Engineer: The target is the ribosomal silencing factor RsfS from Actinomycetota: MPATKKAIEVANIAAAAAAEKLAENIIALDVTEPMPLTDVFLLASGRNERQVAAIADEIELKLHEAGIKYLRREGKETGRWILLDFGDVICHVMHEEDRMYYSLERLWKDCPVVKLDAVPTA

The starting nanobody, numbered sequentially along its chain, is: DVQLVESGGGLVQAGGSLRLSCAASGFTFDYGLTYWGRQAPGKGREWVSGILSPGDLEAYASSVKGRFTISRDNAKNTLYLQMNNLKPEDTALYYCARFGTSVDSGELYDYWGQGTQVTVSS

Co-folded model of the target and the binder:
């Protein structure tokens, strides 16, 4: 049960938005195996809390312009890890130190990486 | 001073249910990944189920998906695992843990408890 084409399209829009705000280490994971309600985790890093917020705000904006509203946004007050829940896609925008410390992609290393149009492979 | 104490294990017939608890001190379950793992005799550790915050996102190994439910009570600083429709292959020492990476060394590390034994008879 791989991630749907719709979830991948949402992830691509979010990845492009994150890239526009110069996010680092943009990766999408197909988490349909471990997660009951989610197809894709989009991960992106910022160098400081202000950039983390800017990345998250741009993701929210670009998806809203595409007709896709988030269901919830969490972590705003801390500024180091912001979650945007779009249903099938969860965006994790993290301070680079927290990204390394919590290591989500290493946790789910067996999950397939989703190829993103906005992020070159290799 | 981090401590995790698991409880609720025991002997149960196949098809039965148990609820495991993990009480934490020295840190809180309200940020990052906390999870249940298990180790069957003569086998390596197996990841079972985790809950990720922000978002309270639940994840499950394929072997337990649909039968086990993870939950957390932040007021009691306690992680739970409801195990239904238990099978003999679920027999293991169950432990709770918090996942992370050392900033200084880059190595993965967990805080984990001693575990609670679950034995499922056929």

Analyst: All structures and binding outcomes here are in silico predictions, not measurements.

Engineer: The first trial changes binder Gly55 to Ile in CDR2 and Phe99 to Asp in CDR3. What happens?

Analyst: Predicted affinity falls sharply. In the parent sequence, the Gly55 backbone hydrogen-bonds to target Arg72 and Glu74, and Phe99 rests against target Leu107. The variant cannot be placed reliably, and neither substitution can be blamed alone.

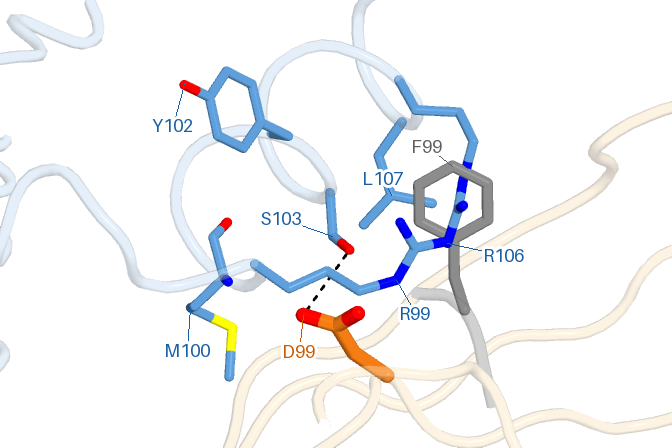
Phe99 to Asp is shown near target Tyr102, Arg106 and Leu107, with the old side chain gray, the new one orange and target residues blue. These views use one predicted model apiece and draw its polar contacts as dashes; the text counts only contacts that most of the models share.

Engineer: What about binder Gly55 to Asp by itself?

Analyst: It is predicted to be strongly deleterious. Its binding geometry is uncertain, but a side chain may disrupt the backbone's close approach to the target strand carrying Arg72 and Glu74.

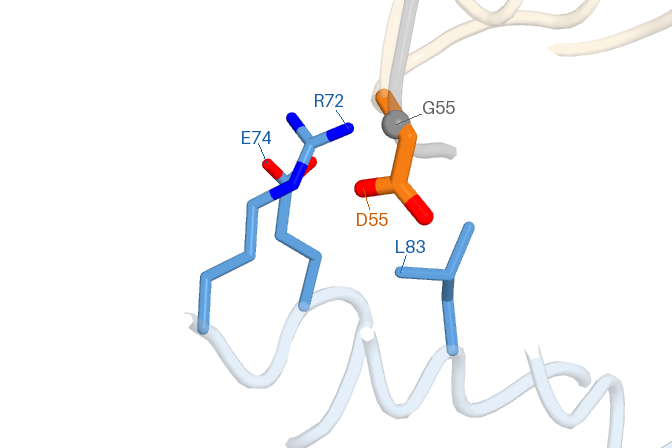
Gly55 to Asp is laid onto the parent's pose beside target Arg72, Glu74 and Leu83.

Engineer: And Gly32 to Ala, in CDR1?

Analyst: Predicted affinity decreases. Gly32 only grazes target Trp81 and Tyr102, and the variant has no dependable placement, so the contacts do not explain the loss.

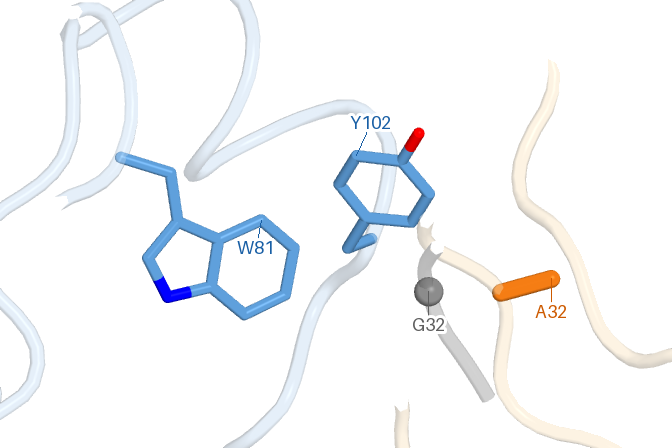
Gly32 to Ala appears with target Trp81 and Tyr102.

Engineer: How does Leu108 to Ser in CDR3 fare?

Analyst: It is predicted to be neutral, and the parent sequence stays. Packing against target Arg106 gives way to a hydrogen bond with it, perhaps an even trade. Binder Phe99 also shifts from target Leu107 to Tyr102 and Arg106.

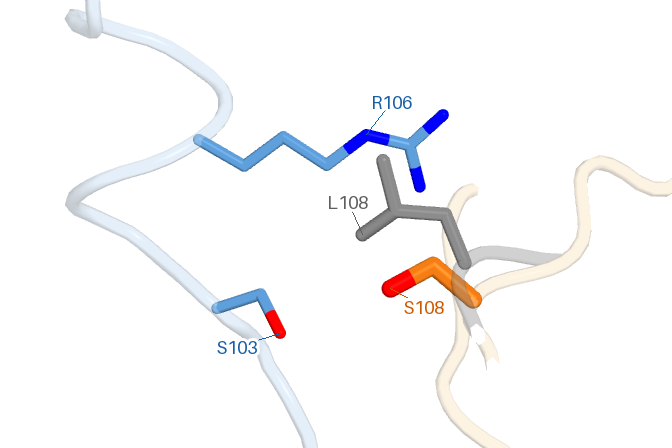
Leu108 to Ser is drawn beside target Ser103 and Arg106.

Engineer: What does binder Gly55 to Ser do?

Analyst: It is expected to reduce affinity greatly, and its contacts cannot be assigned with confidence. Since even small, uncharged serine fares badly, the bonds to target Arg72 and Glu74 may depend on glycine's minimal size or unusual backbone freedom.

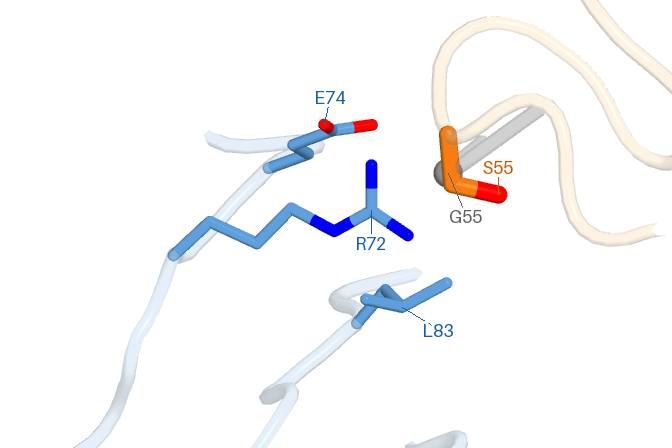
Gly55 to Ser is shown with target Arg72, Glu74 and Leu83.

Engineer: The next trial pairs Phe99 to Tyr with Val103 to Arg, both in CDR3. What is the result?

Analyst: Predicted affinity rises, and this becomes the parent sequence. Tyr99 lies against target Arg106, whereas phenylalanine met Leu107. Arg103 gives up valine's contact with target Tyr101 and finds no steady partner. Binder Trp47 now reaches target Leu107, though binder Thr101 loses its backbone pairing with target Tyr101. Tyrosine's polar ring may suit an arginine neighbor, but the two effects are not separated.

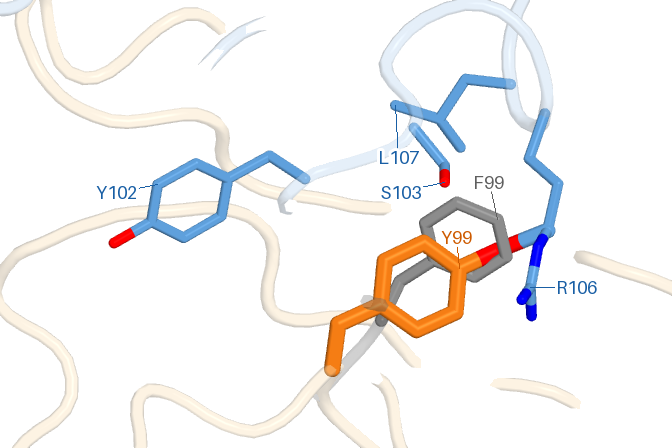
Phe99 to Tyr appears among target Tyr102, Ser103, Arg106 and Leu107.

Engineer: What does binder Gly55 to Asp do in this background?

Analyst: It underperforms badly in silico. Again no reliable binding geometry emerges, which suggests that the preference for glycine persists despite the CDR3 changes.

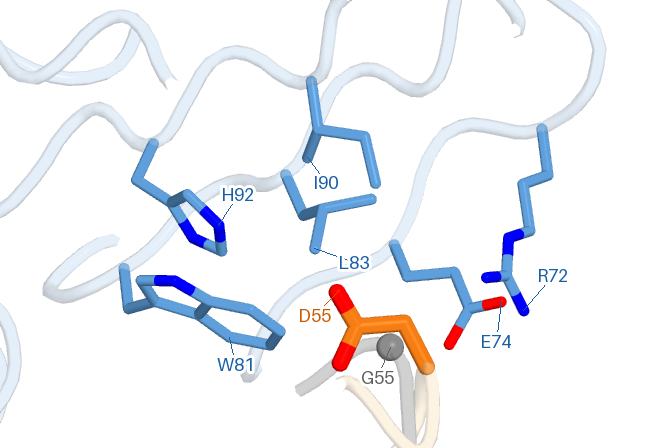
Gly55 to Asp is drawn near target Arg72, Glu74, Trp81 and Leu83.

Engineer: And Ala59 to Tyr, in CDR2?

Analyst: That is predicted to be beneficial and joins the parent sequence. Alanine contacts target Pro34, while tyrosine spans both Pro34 and Trp108. Proline and tryptophan offer good surfaces for an aromatic ring, which plausibly explains the gain. Elsewhere, binder Tyr31 gains a hydrogen bond to target Asp98, and binder Leu33 moves from target Leu107 to Tyr102 and Leu104.

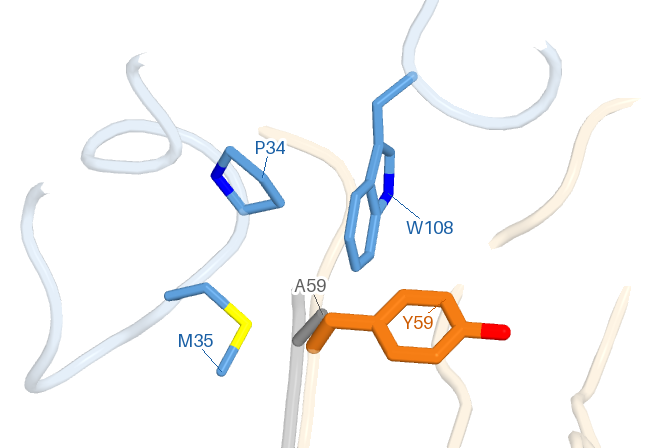
Ala59 to Tyr is shown beside target Pro34, Met35 and Trp108.

Engineer: How about Gly100 to Asp with Thr101 to Tyr, in CDR3?

Analyst: Predicted affinity decreases steeply. Both original residues only brush target Tyr101, whereas the new aspartate hydrogen-bonds to it and the new tyrosine leans on it. Those added contacts do not explain the loss. Binder Leu33 slips back from target Tyr102 and Leu104 to Leu107, so the bulkier loop may alter how the nanobody sits.

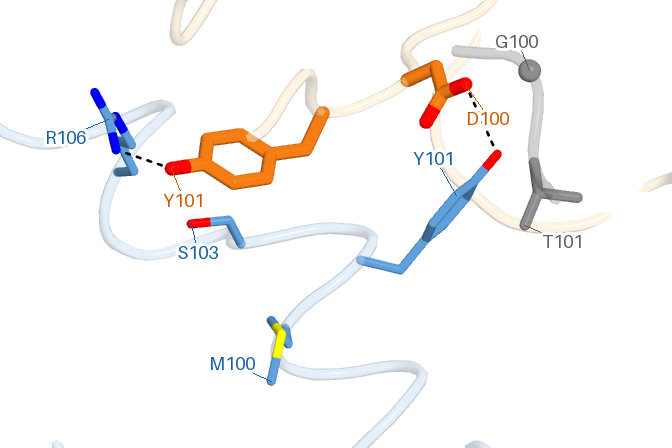
Thr101 to Tyr and Gly100 to Asp appear near target Tyr101 and Arg106, with the old binder laid onto the new pose.

Engineer: What follows from Leu33 to Ile in CDR1 with Leu108 to Ala in CDR3?

Analyst: Predicted affinity increases greatly, and both enter the parent sequence. Leu33 touches target Trp81, Tyr102 and Leu104, while Ile33 meets Leu107 instead. Binder position 108 hardly reaches target Arg106 before or after. Binder Trp47, Pro54 and Tyr99 gain contacts with target Pro34, Gly75 and Ser103, respectively, and binder Arg103 moves away from the like charge of target Arg80. The benefit may come from this wider resettling, with neither substitution isolated as its cause.

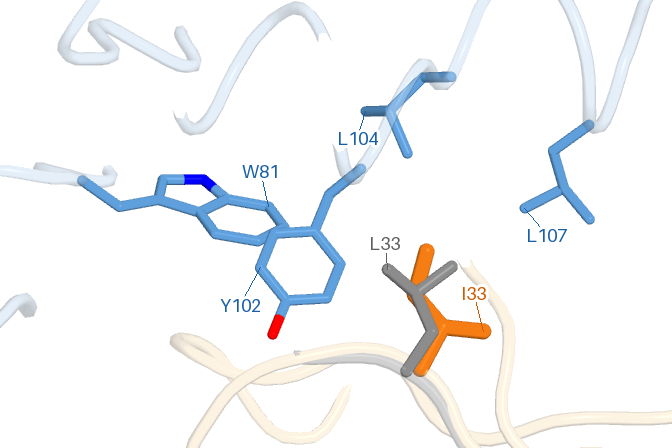
Leu33 to Ile is drawn among target Trp81, Tyr102, Leu104 and Leu107.

Engineer: Next come binder Tyr59 to Ala and Tyr99 to Asp. How do they compare?

Analyst: The pair is predicted to be highly deleterious. Ala59 keeps target Pro34 and Trp108 but loses Leu107. In the parent sequence, Tyr99 nestles among target Tyr102, Ser103, Arg106 and Leu107, hydrogen-bonding to Arg106 and the backbone of Ser103 and Leu107. Asp99 offers only a salt bridge to Arg106, which apparently cannot make up for removing both rings.

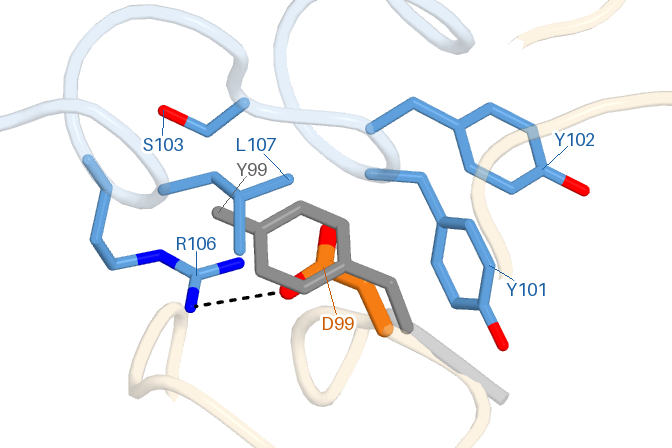
Tyr99 to Asp is shown with target Tyr102, Ser103, Arg106 and Leu107.

Engineer: And Tyr31 to Lys in CDR1, together with Gly100 to Val in CDR3?

Analyst: Predicted affinity falls a long way. Lys31 retains target Trp81 and Tyr102 and forms a salt bridge with Asp98, but loses Lys76 and sits near positively charged Arg80. Val100 contacts target Tyr101 in place of glycine's backbone hydrogen bond to Arg106. Charge repulsion, the lost bond or both could be responsible.

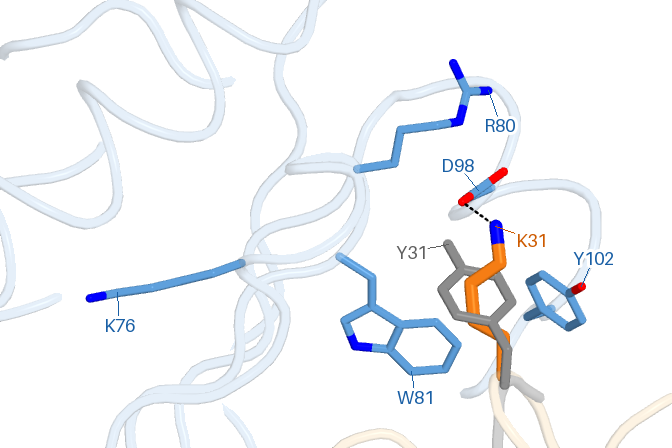
Tyr31 to Lys appears among target Lys76, Arg80, Trp81, Asp98 and Tyr102.

Engineer: What about binder Tyr59 to Ala with Gly100 to Tyr?

Analyst: Together they are expected to reduce affinity severely. Ala59 again loses target Leu107, and Tyr100 trades the backbone bond to target Arg106 for contact with Tyr101. Binder Tyr99 also loses its hydrogen bond to Arg106. Every variant replacing Gly100 fares poorly, but each carries another substitution, so glycine's importance remains an inference.

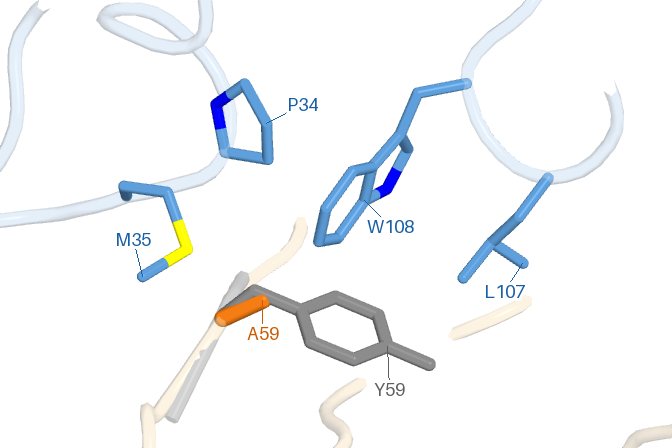
Tyr59 to Ala is drawn beside target Pro34, Met35, Leu107 and Trp108.

Engineer: How does binder Tyr99 to Arg do alone?

Analyst: It underperforms the parent sequence by a wide margin in silico. Arginine touches target Tyr102 and bonds to its backbone, but lacks tyrosine's contacts with Ser103, Arg106 and Leu107. Neighboring binder Gly100 and Thr101 lose backbone hydrogen bonds too, suggesting that the ring helps position this stretch of CDR3.

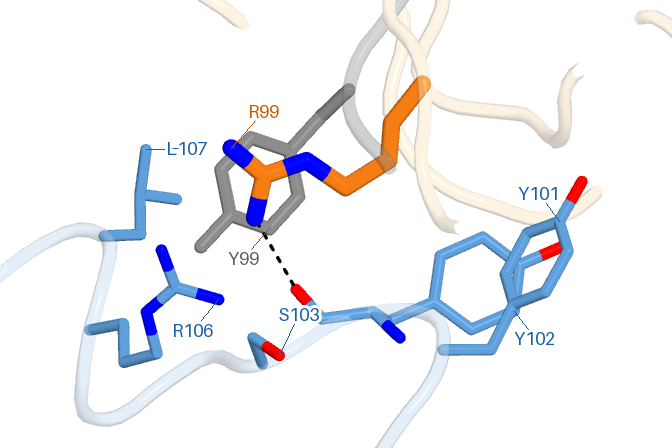
Tyr99 to Arg is shown near target Tyr102, Ser103, Arg106 and Leu107.

Engineer: And binder Thr101 to Glu?

Analyst: Predicted affinity decreases sharply. Threonine lies against target Tyr101 and hydrogen-bonds to its backbone and to Arg106. Glutamate keeps only a bond from its own backbone to Tyr101, and binder Tyr99 loses packing with target Ser103 and Arg106. A short hydroxyl-bearing side chain seems to fit here better than a long one.

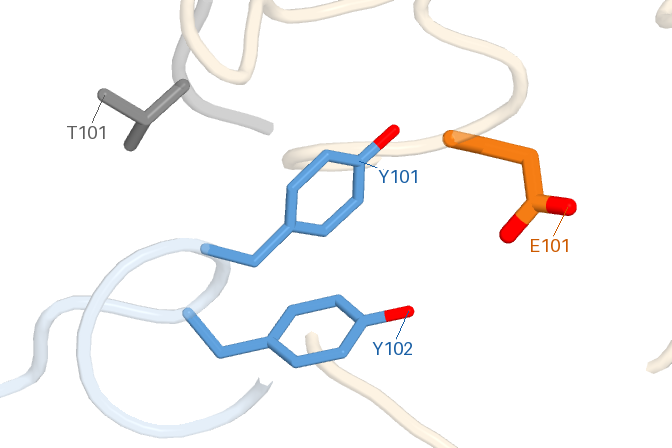
Thr101 to Glu appears beside target Tyr101 and Tyr102, with the old binder laid onto the new pose.

Engineer: Which design ranks highest overall?

Analyst: The one carrying Leu33 to Ile, Ala59 to Tyr, Phe99 to Tyr, Val103 to Arg and Leu108 to Ala. It far outperforms the start in silico, and its interface is confidently modelled: DVQLVESGGGLVQAGGSLRLSCAASGFTFDYGITYWGRQAPGKGREWVSGILSPGDLEYYASSVKGRFTISRDNAKNTLYLQMNNLKPEDTALYYCARYGTSRDSGEAYDYWGQGTQVTVSS

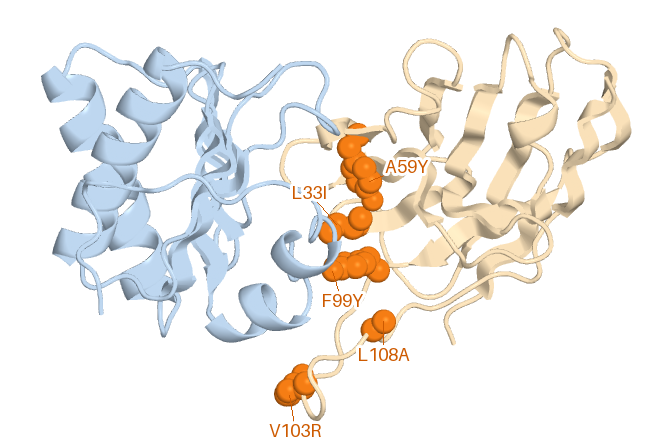
The whole complex shows the target in pale blue and the binder in pale orange, with side chains that differ from the start as orange spheres.

Engineer: What does this target want from a binder?

Analyst: In CDR2, the predictions favor glycine at 55, bonding through its backbone to target Arg72 and Glu74, and tyrosine at 59 against target Pro34, Leu107 and Trp108. Nonpolar binder Leu52, Pro54 and Leu57 cover the surface around target Trp81 and Leu83, though no trial varies them.

In CDR3, they favor Tyr99, Gly100 and Thr101: a hydrogen-bonding ring followed by small residues, fitted against target Tyr101 through Leu107. In CDR1, the best design has Tyr31 by target Trp81 and Asp98, and branched, nonpolar Ile33 on target Leu107, although neither position is varied alone. Binder position 108 appears to tolerate small side chains.

The predictions argue against adding a side chain at binder position 55, placing charge at 99, or lengthening 101. Less certainly, they disfavor bulk at 100 and positive charge at 31. A new salt bridge is no assurance of higher predicted affinity when close packing and backbone hydrogen bonds are lost.